The target was shikimate kinase from Bacillota.

Target sequence: MDMNNEQNIVIIGMPGSGKTTFGRRLAQCLDREFVDVDGYIEEMEGRTIAELFAVSEDCFRQAEIRASEKLAARKGIVVATGGGVVKRSENIDLLKQSGILIFLDRSPDDIVTDVDVSKRPLLAAGPQKVYELYRERIALYHHAGDYRIINKGAVEDVLQALTLLAQKILQR

Starting minibinder sequence: MKKFKNEYDFIYQLHKKIFPSDIDKKLSKKTIISKVKDYVEEFRGEPEFVKEAEEILEIIKKLE

Computed backbone of the complex, before any changes:
């Protein structure tokens, strides 16, 4: 077996891009362990993400870097990252040591139509904040990502494209 | 203003908005909850969204 069986697949992208859904399903297709970074941070820190943010955003971002260090030492996993992982180049440098980064690109139009914030205050910052995050981060996702998959259309078609790409990366 | 019959009805309606390509599929309650959970968890790492994401995840815990 070549080095690709040890290489991690790391999914980056906007919140609401489907990183966790597609990451979990990709891991199942590849018979690999799936790790969601935000859940991993909570286990590692013994604190919720909300508790970390209550201290400061930097407190959370430092925990994110510590998680990236630990995950970079892992082999053969599929990782779904938080949307802000690209804000600190340390995360990207660490994750690329052992992994290939796939940018799961979902348009903010599609993300905001998934949630009707007027009926329940999910995303209380409103759909405008999703567009603001996209504008702030799109260049970061493009620079960090080794590959890009557009999440548009049927879930099964997107999953197939993602799986085929991952198999090519891993020579499967 | 829409009212939801119960907490699962809220999650079901949210699923329809998040995954419109699933509308014609016969997905189990467990699958619907899992997909909504995965989507909402993506917002936990954002300071502007973490509070609402945690509220929805708390509802999901009650349904699991």
């Amino acid at each position: 077996m070549d080095m690709n069986n040890e290489q991690n697949i790391v999914i980056i992208g906007m919140p609401g891009s489907g990183k966790t859904t597609f990451g979990r399903r990709l891991a199942q297709c590849l018979d690999r362990e799936f790790v969601d970074v935000d859940g991993y941070i909570e286990e590692m820190e013994g604190r919720t993400i909300a508790e970390l943010f209550a201290v400061s955003e930097d407190c959370f971002r430092q925990a994110e870097i510590r998680a990236s260090e630990k995950l970079a030492a892992r082999k053969g996993i599929v990782v779904a990252t938080g949307g802000g992982v690209v804000k600190r180049s340390e995360n990207i440098d660490l994750l690329k040591q052992s992994g290939i980064l796939i940018f799961l690109d979902r348009s903010p139009d599609d993300i905001v139509t998934d949630v009707d914030v007027s009926k329940r205050p999910l995303l209380a910052a409103g759909p405008q904040k999703v567009y603001e995050l996209y504008r702030e981060r799109i260049a970061l996702y493009h620079h960090a990502g080794d590959y890009r998959i557009i999440n548009k259309g049927a879930v099964e078609d997107v999953l197939q494209a993602l799986t085929l790409l991952a198999q090519k990366i891993l020579q499967r | 203003m829409k009212k939801f019959k119960n907490e699962y009805d809220f999650i079901y309606q949210l699923h329809k908005k998040i995954f419109p390509s699933d509308i014609d599929k016969k997905l189990s309650k467990k699958t619907i909850i899992s997909k909504v959970k995965d989507y909402v968890e993506e917002f936990r790492g954002e300071p502007e969204f973490v509070k609402e994401a945690e509220e929805i995840l708390e509802i999901i815990k009650k349904l699991e």

Every structure and every effect on binding described here was predicted by computation, not measured.

## Trial 1: K25Q and A53K

The binder mutations K25Q and A53K were predicted to be very harmful, so the starting design remained the baseline. K25, in a loop, had made no stable contact, while A53 in helix 3 had grazed target L122. The variant could not be placed reliably. A long, charged lysine may have been a poor neighbour for that leucine, although the mutations were not tested separately.

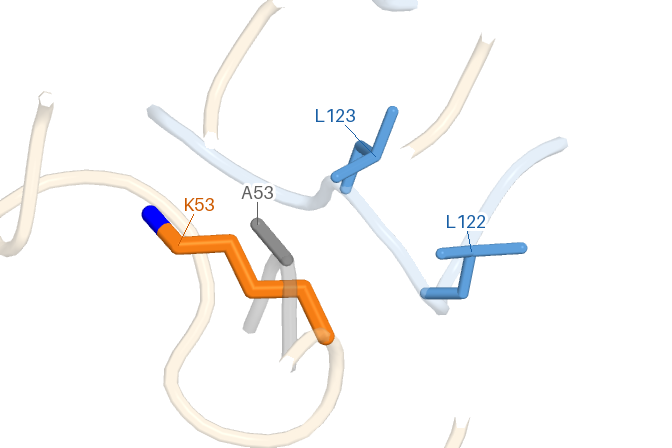
A53K near target L122 and L123, with the old side chain in gray, the new one in orange and target residues in blue. Only one of the repeated predictions is pictured each time, with dashes for its possible hydrogen bonds; some don't hold up in repeat predictions, and the text doesn't count them.

## Trial 2: K2Y and E42F

With K2Y and E42F, predicted binding was greatly reduced. The binder's loop residue K2 had rested against target K119. Binder E42, in helix 2, had hydrogen-bonded to the target backbone from G16 through T20 and formed a salt bridge with K19. Backbone amides beside a lysine make a natural site for a negative charge, which phenylalanine cannot supply. That probably explained the loss, though the variant's position was uncertain.

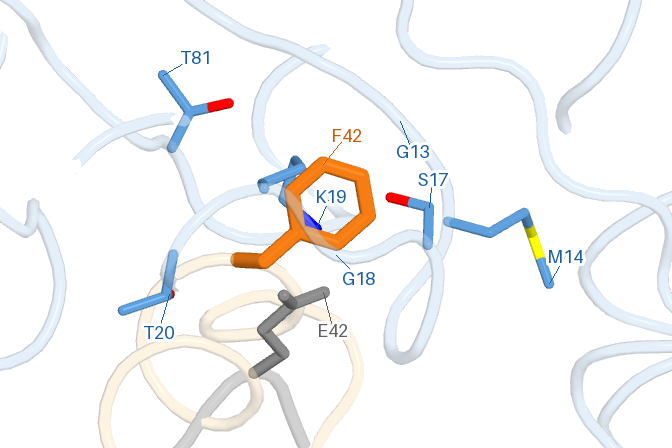
E42F, overlaid on the baseline's pose, beside target S17, G18, K19 and T20.

## Trial 3: I18A and R44L

I18A and R44L were predicted to be helpful and gave a new baseline. In binder helix 1, A18 kept the backbone hydrogen bond to target R106 but lost isoleucine's contact with target D114. In helix 2, R44 had formed a salt bridge with target E42 and leaned on I49, whereas L44 only brushed the surface. These losses did not explain the gain. New contacts elsewhere may have contributed: binder F4 met target D116, and binder L14 and K17 met target T113.

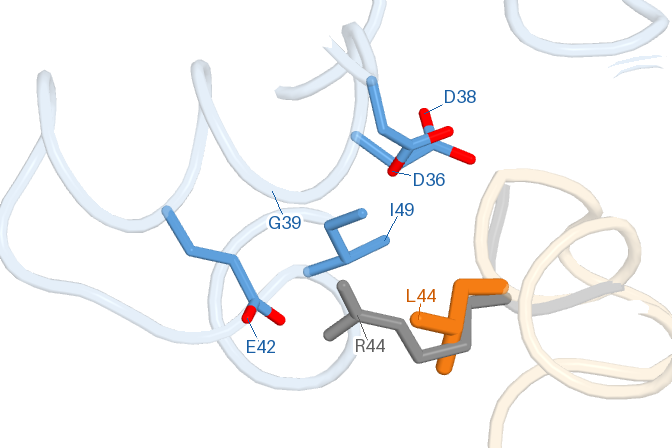
R44L with target D38, E42 and I49.

## Trial 4: S21A and E42S

The pair S21A and E42S was expected to hurt binding and was dropped. Binder S21, in a loop, had only skimmed target G153, A154 and V155, making position 42 the likelier cause. Serine can form hydrogen bonds, but it lacks the reach and charge with which glutamate had engaged target K19 and the surrounding backbone. No dependable complex emerged to check this.

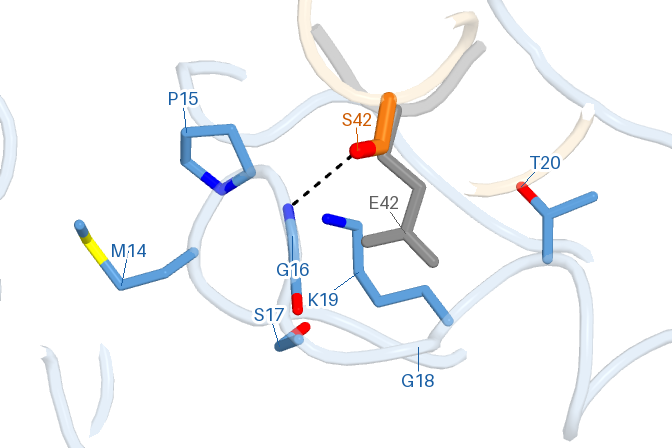
E42S beside the target stretch from M14 to T20.

## Trial 5: E42S and E54F

Combining E42S with E54F sharply reduced predicted binding, and the baseline stood. Binder E54, in helix 3, had sat close to the like charge of the target's own E42. Phenylalanine would remove that repulsion, but any benefit was apparently outweighed, perhaps by the loss of the glutamate at binder position 42. The variant's binding mode was unresolved.

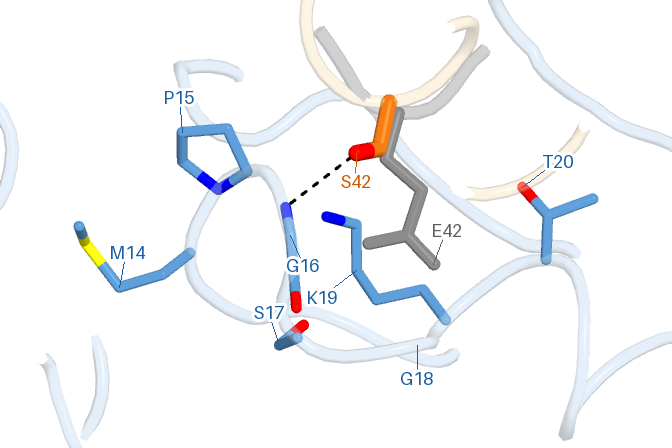
E42S with target G16, S17, G18, K19 and T20.

## Trial 6: A18V, F19Y and K35Y

A18V, F19Y and K35Y greatly improved predicted binding, and all were carried forward. Binder V18 retained the backbone hydrogen bond to target R106. In the following loop, F19 had hardly reached target T21; Y19, with its added hydroxyl, hydrogen-bonded to it and lay against target V155.

In helix 2, K35 had lacked a consistent partner, whereas Y35 settled against target T21, R25 and V155. Binder S21 and D22 also gained contacts along target G153 to V155. The tyrosines plausibly suited this partly polar, partly hydrophobic patch, though no single mutation could be credited.

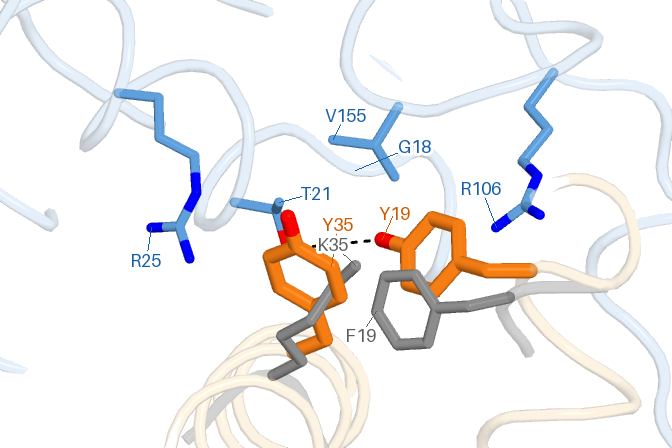
F19Y and K35Y with target T21, R25 and V155.

## Trial 7: E42K and F49L

E42K together with F49L was predicted to be very harmful and was not kept. The model gave no trustworthy arrangement, but lysine would bring a positive charge to the backbone amides and to target K19, where glutamate had fitted. Shrinking the binder's loop residue F49 may also have weakened its packing against target L123, K129 and V130.

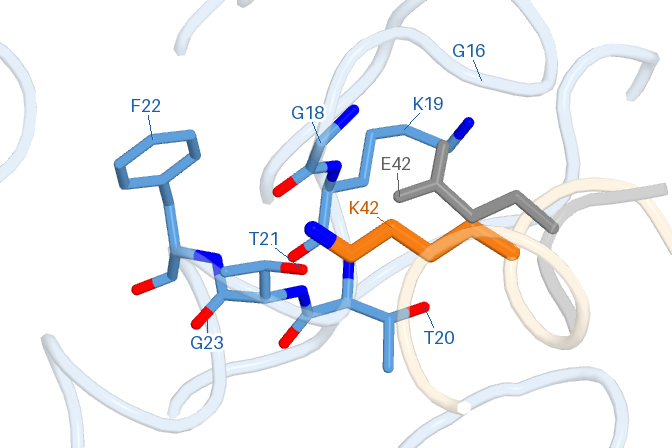
E42K, superimposed on the baseline's pose, near target G16, G18, K19 and T20.

## Trial 8: V18L, D38K and F43Y

V18L, D38K and F43Y were expected to hurt badly, leaving the baseline in place. In binder helix 2, D38 had touched target T20 and T21 and paired with R24, which a lysine would tend to repel. Binder F43 had nestled against target P15, G16 and L123, where an extra hydroxyl might not fit. V18 had bonded through its backbone, which leucine could also do. Without a reliable structure for the variant, these remained inferences.

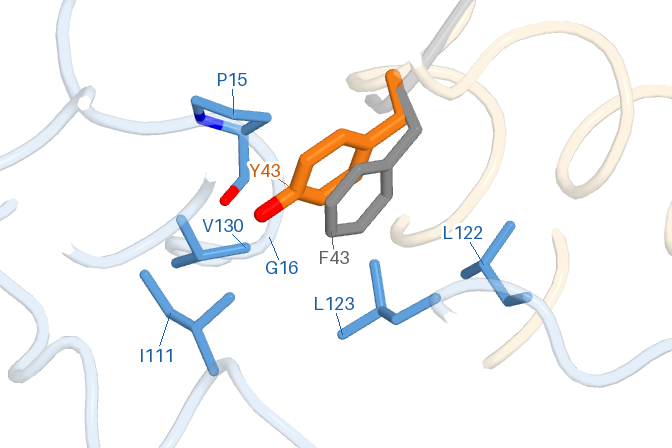
F43Y, laid over the baseline's pose, among target P15, G16, L122 and L123.

## Trial 9: V18A and E42T

After V18A and E42T, predicted binding was much reduced, and neither was retained. Binder A18 still bonded to target R106. T42 touched target P15 and hydrogen-bonded to the G16 backbone, but the bonds to S17 through T20 and the salt bridge with K19 were gone. Binder D22 also lost its bond to target V155. Threonine appeared too short, as well as uncharged, to stand in for glutamate.

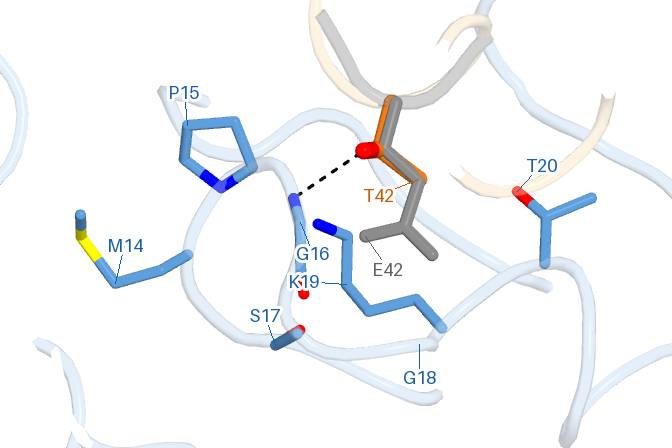
E42T alongside target P15, G16, K19 and T20.

## Trial 10: K17A and Y19Q

The mutations K17A and Y19Q were predicted to be strongly harmful and were discarded. In binder helix 1, K17 had formed a salt bridge with target D114 and lain along T113 and V115; alanine touched only V117. Binder Q19 lost tyrosine's hydrogen bond to target T21 and scarcely reached V155. The missing charge, the missing aromatic side chain or both could have been responsible.

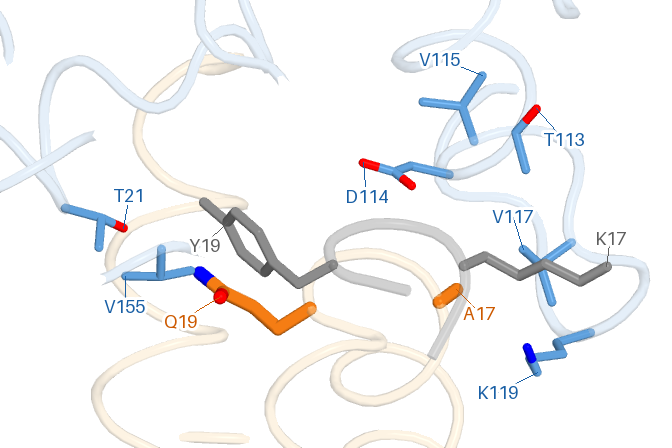
K17A and Y19Q with target T21, D114, V115 and V155.

## Trial 11: H15F and D22E

With H15F and D22E, predicted binding was improved, and this variant became the baseline. Position 15 in binder helix 1 had no lasting target contact before or after. In the loop, E22 preserved aspartate's packing and hydrogen bond with target V155 but gave up A154. Farther away, binder E52 gained a hydrogen bond to the backbone of target L123. These small shifts did not clearly account for the improvement.

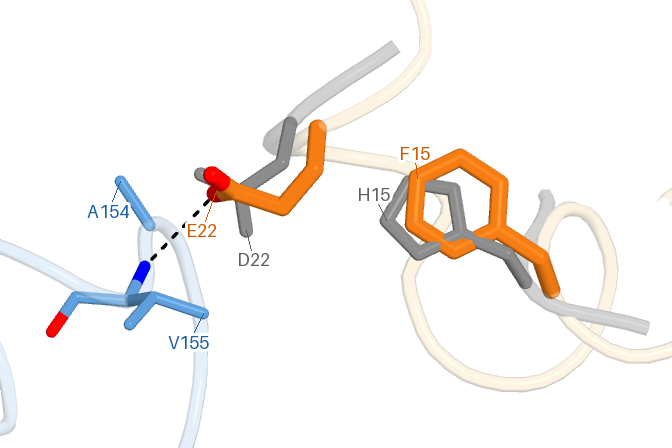
D22E and H15F, shown with target A154 and V155.

## Trial 12: Q13M and V50F

Q13M and V50F were expected to hurt, so the baseline was unchanged. In binder helix 1, position 13 exchanged target V115 for V117. In helix 3, F50 met the same target residues as valine had: I49, A50 and F53. Hydrogen bonds from binder G45 to target D38 and from binder E52 to target L123 disappeared, suggesting that the larger ring may have nudged the binder aside.

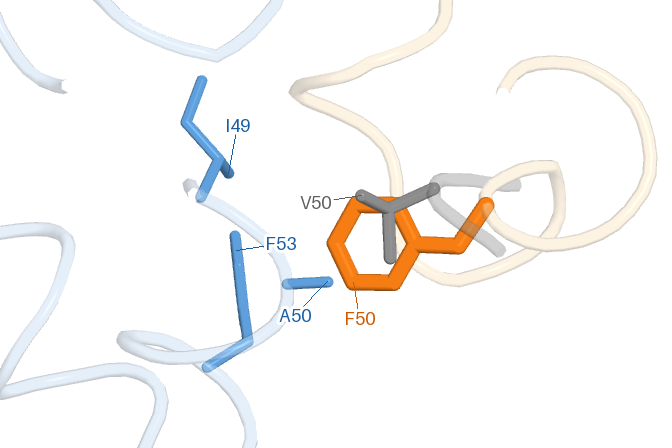
V50F against target I49, A50 and F53.

## Trial 13: L27Y, E52S and E55F

L27Y, E52S and E55F were predicted to be harmless but brought no clear gain and were not adopted. Binder loop position 27 still lacked a regular contact, and position 55 in helix 3 still only grazed target R120. Binder E52 had touched target L123 and A124 and hydrogen-bonded to their backbone. S52 did the same with neighbouring L122, which may have compensated.

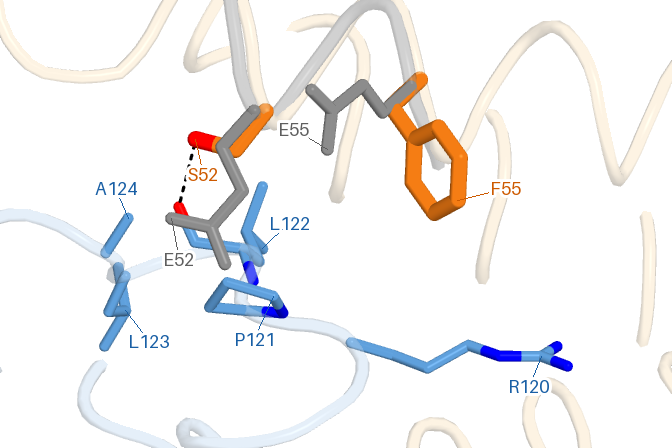
E52S and E55F beside the target stretch from R120 to A124.

## Trial 14: E22N, F43L and E52K

The combination of E22N, F43L and E52K reduced predicted binding and was set aside. Binder N22 held on to target V155 and added contacts with A154 and E156. L43 kept target P15 but traded G16 and L123 for L122. K52 lay against target P121 and L122 without replacing glutamate's hydrogen bonds to the backbone. The losses at positions 43 and 52 seemed the likelier causes.

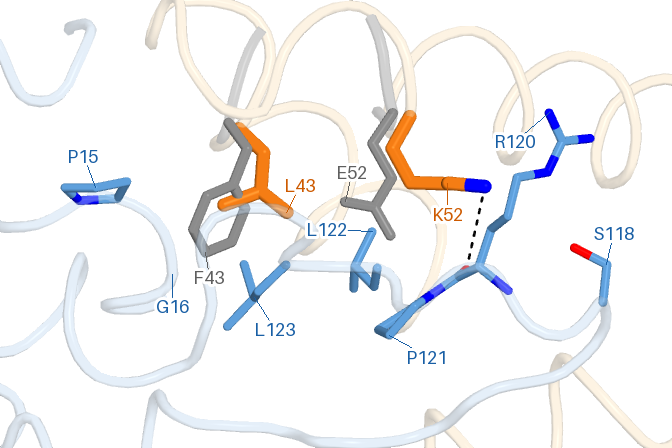
E52K and F43L with target P15, G16, P121, L122 and L123.

## Trial 15: L14F and E52L

L14F with E52L was predicted to be harmful, and the baseline stayed. In binder helix 1, L14 had contacted both target V115 and L122, while F14 retained only L122. Binder L52 also touched L122, but its side chain could not hydrogen-bond. Together with the serine and lysine variants, this suggested that position 52 benefited from bonding to the target backbone, though it was never mutated alone.

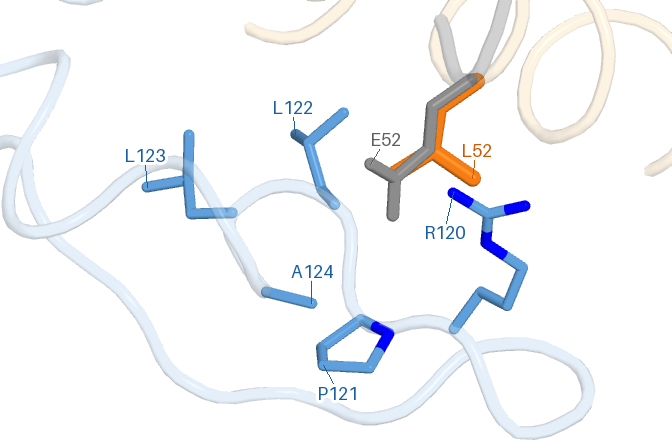
E52L near target L122, L123 and A124.

## Trial 16: F4Y and E46N

F4Y and E46N, both in binder loops, were expected to hurt and were not carried forward. F4 had covered target V115 and V117; Y4 instead touched D116 and K119 and bonded to the D116 backbone. N46 stayed against target P15, but glutamate's salt bridge with R137 became a hydrogen bond. Losing hydrophobic packing or charge pairing may have cost more than the new contacts returned.

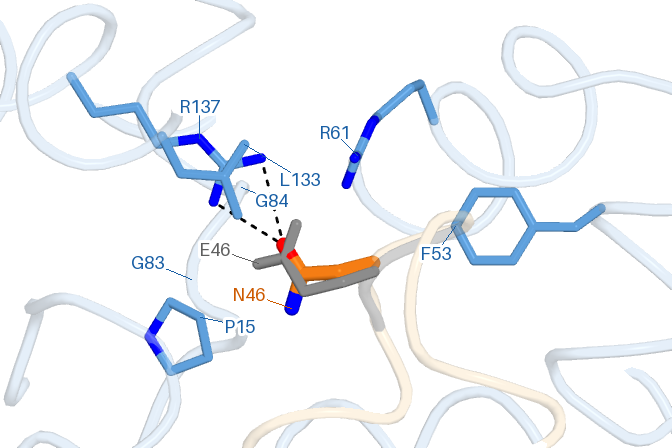
E46N with target P15, R61 and R137.

## Trial 17: S21K, D38E and V50I

S21K, D38E and V50I left predicted binding essentially unchanged, and the baseline was kept. Binder K21 made fuller contact with target G153 and A154 than serine had. E38 preserved the salt bridge with target R24, added one with R25 and hydrogen-bonded to T21. However, I50 lost target I49, and binder G45 and E52 lost their hydrogen bonds to target D38 and L123, respectively. Gains and losses may have cancelled.

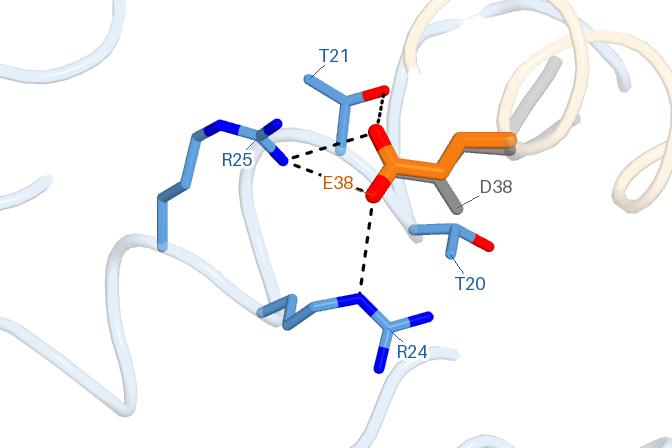
D38E with target T20, T21, R24 and R25.

## The design and its target

The best design overall came from trial 11, with predicted binding greatly improved over the start. It carried H15F, I18V (by way of alanine), F19Y, D22E, K35Y and R44L.

Final sequence: MKKFKNEYDFIYQLFKKVYPSEIDKKLSKKTIISYVKDYVEEFLGEPEFVKEAEEILEIIKKLE

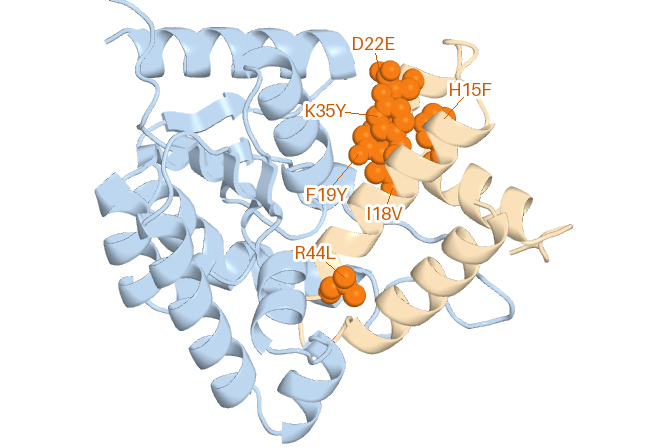
The whole final complex, with the target in pale blue, the binder in pale orange and side chains that differ from the start as orange spheres.

The predictions most consistently favored glutamate at binder position 42, reaching the target backbone from G16 to T20 and pairing with K19. Every variant with phenylalanine, serine, lysine or threonine there fared worse, although each carried another mutation. They also favored complementary charges around it: an acid at binder 38 for target R24, glutamate at 46 for target R137 and lysine at 17 for target D114.

The largest predicted gain came with tyrosines at binder 19 and 35, against target T21 and V155. The favored design also kept hydrophobic side chains on nonpolar patches: F4 and L14 near target V115, F43 and F49 near target L123, and V50 against target I49, A50 and F53. At binder 52, the predictions leaned toward glutamate or serine, which bonded to the backbone of the target's L122 to A124 loop.

The changes to avoid, judging from mutations tested in combination, were removing or reversing the paired charges, replacing Y19 with glutamine or F43 with leucine or tyrosine, enlarging 14 or 50 to phenylalanine, and placing lysine at 52 or 53 beside target L122.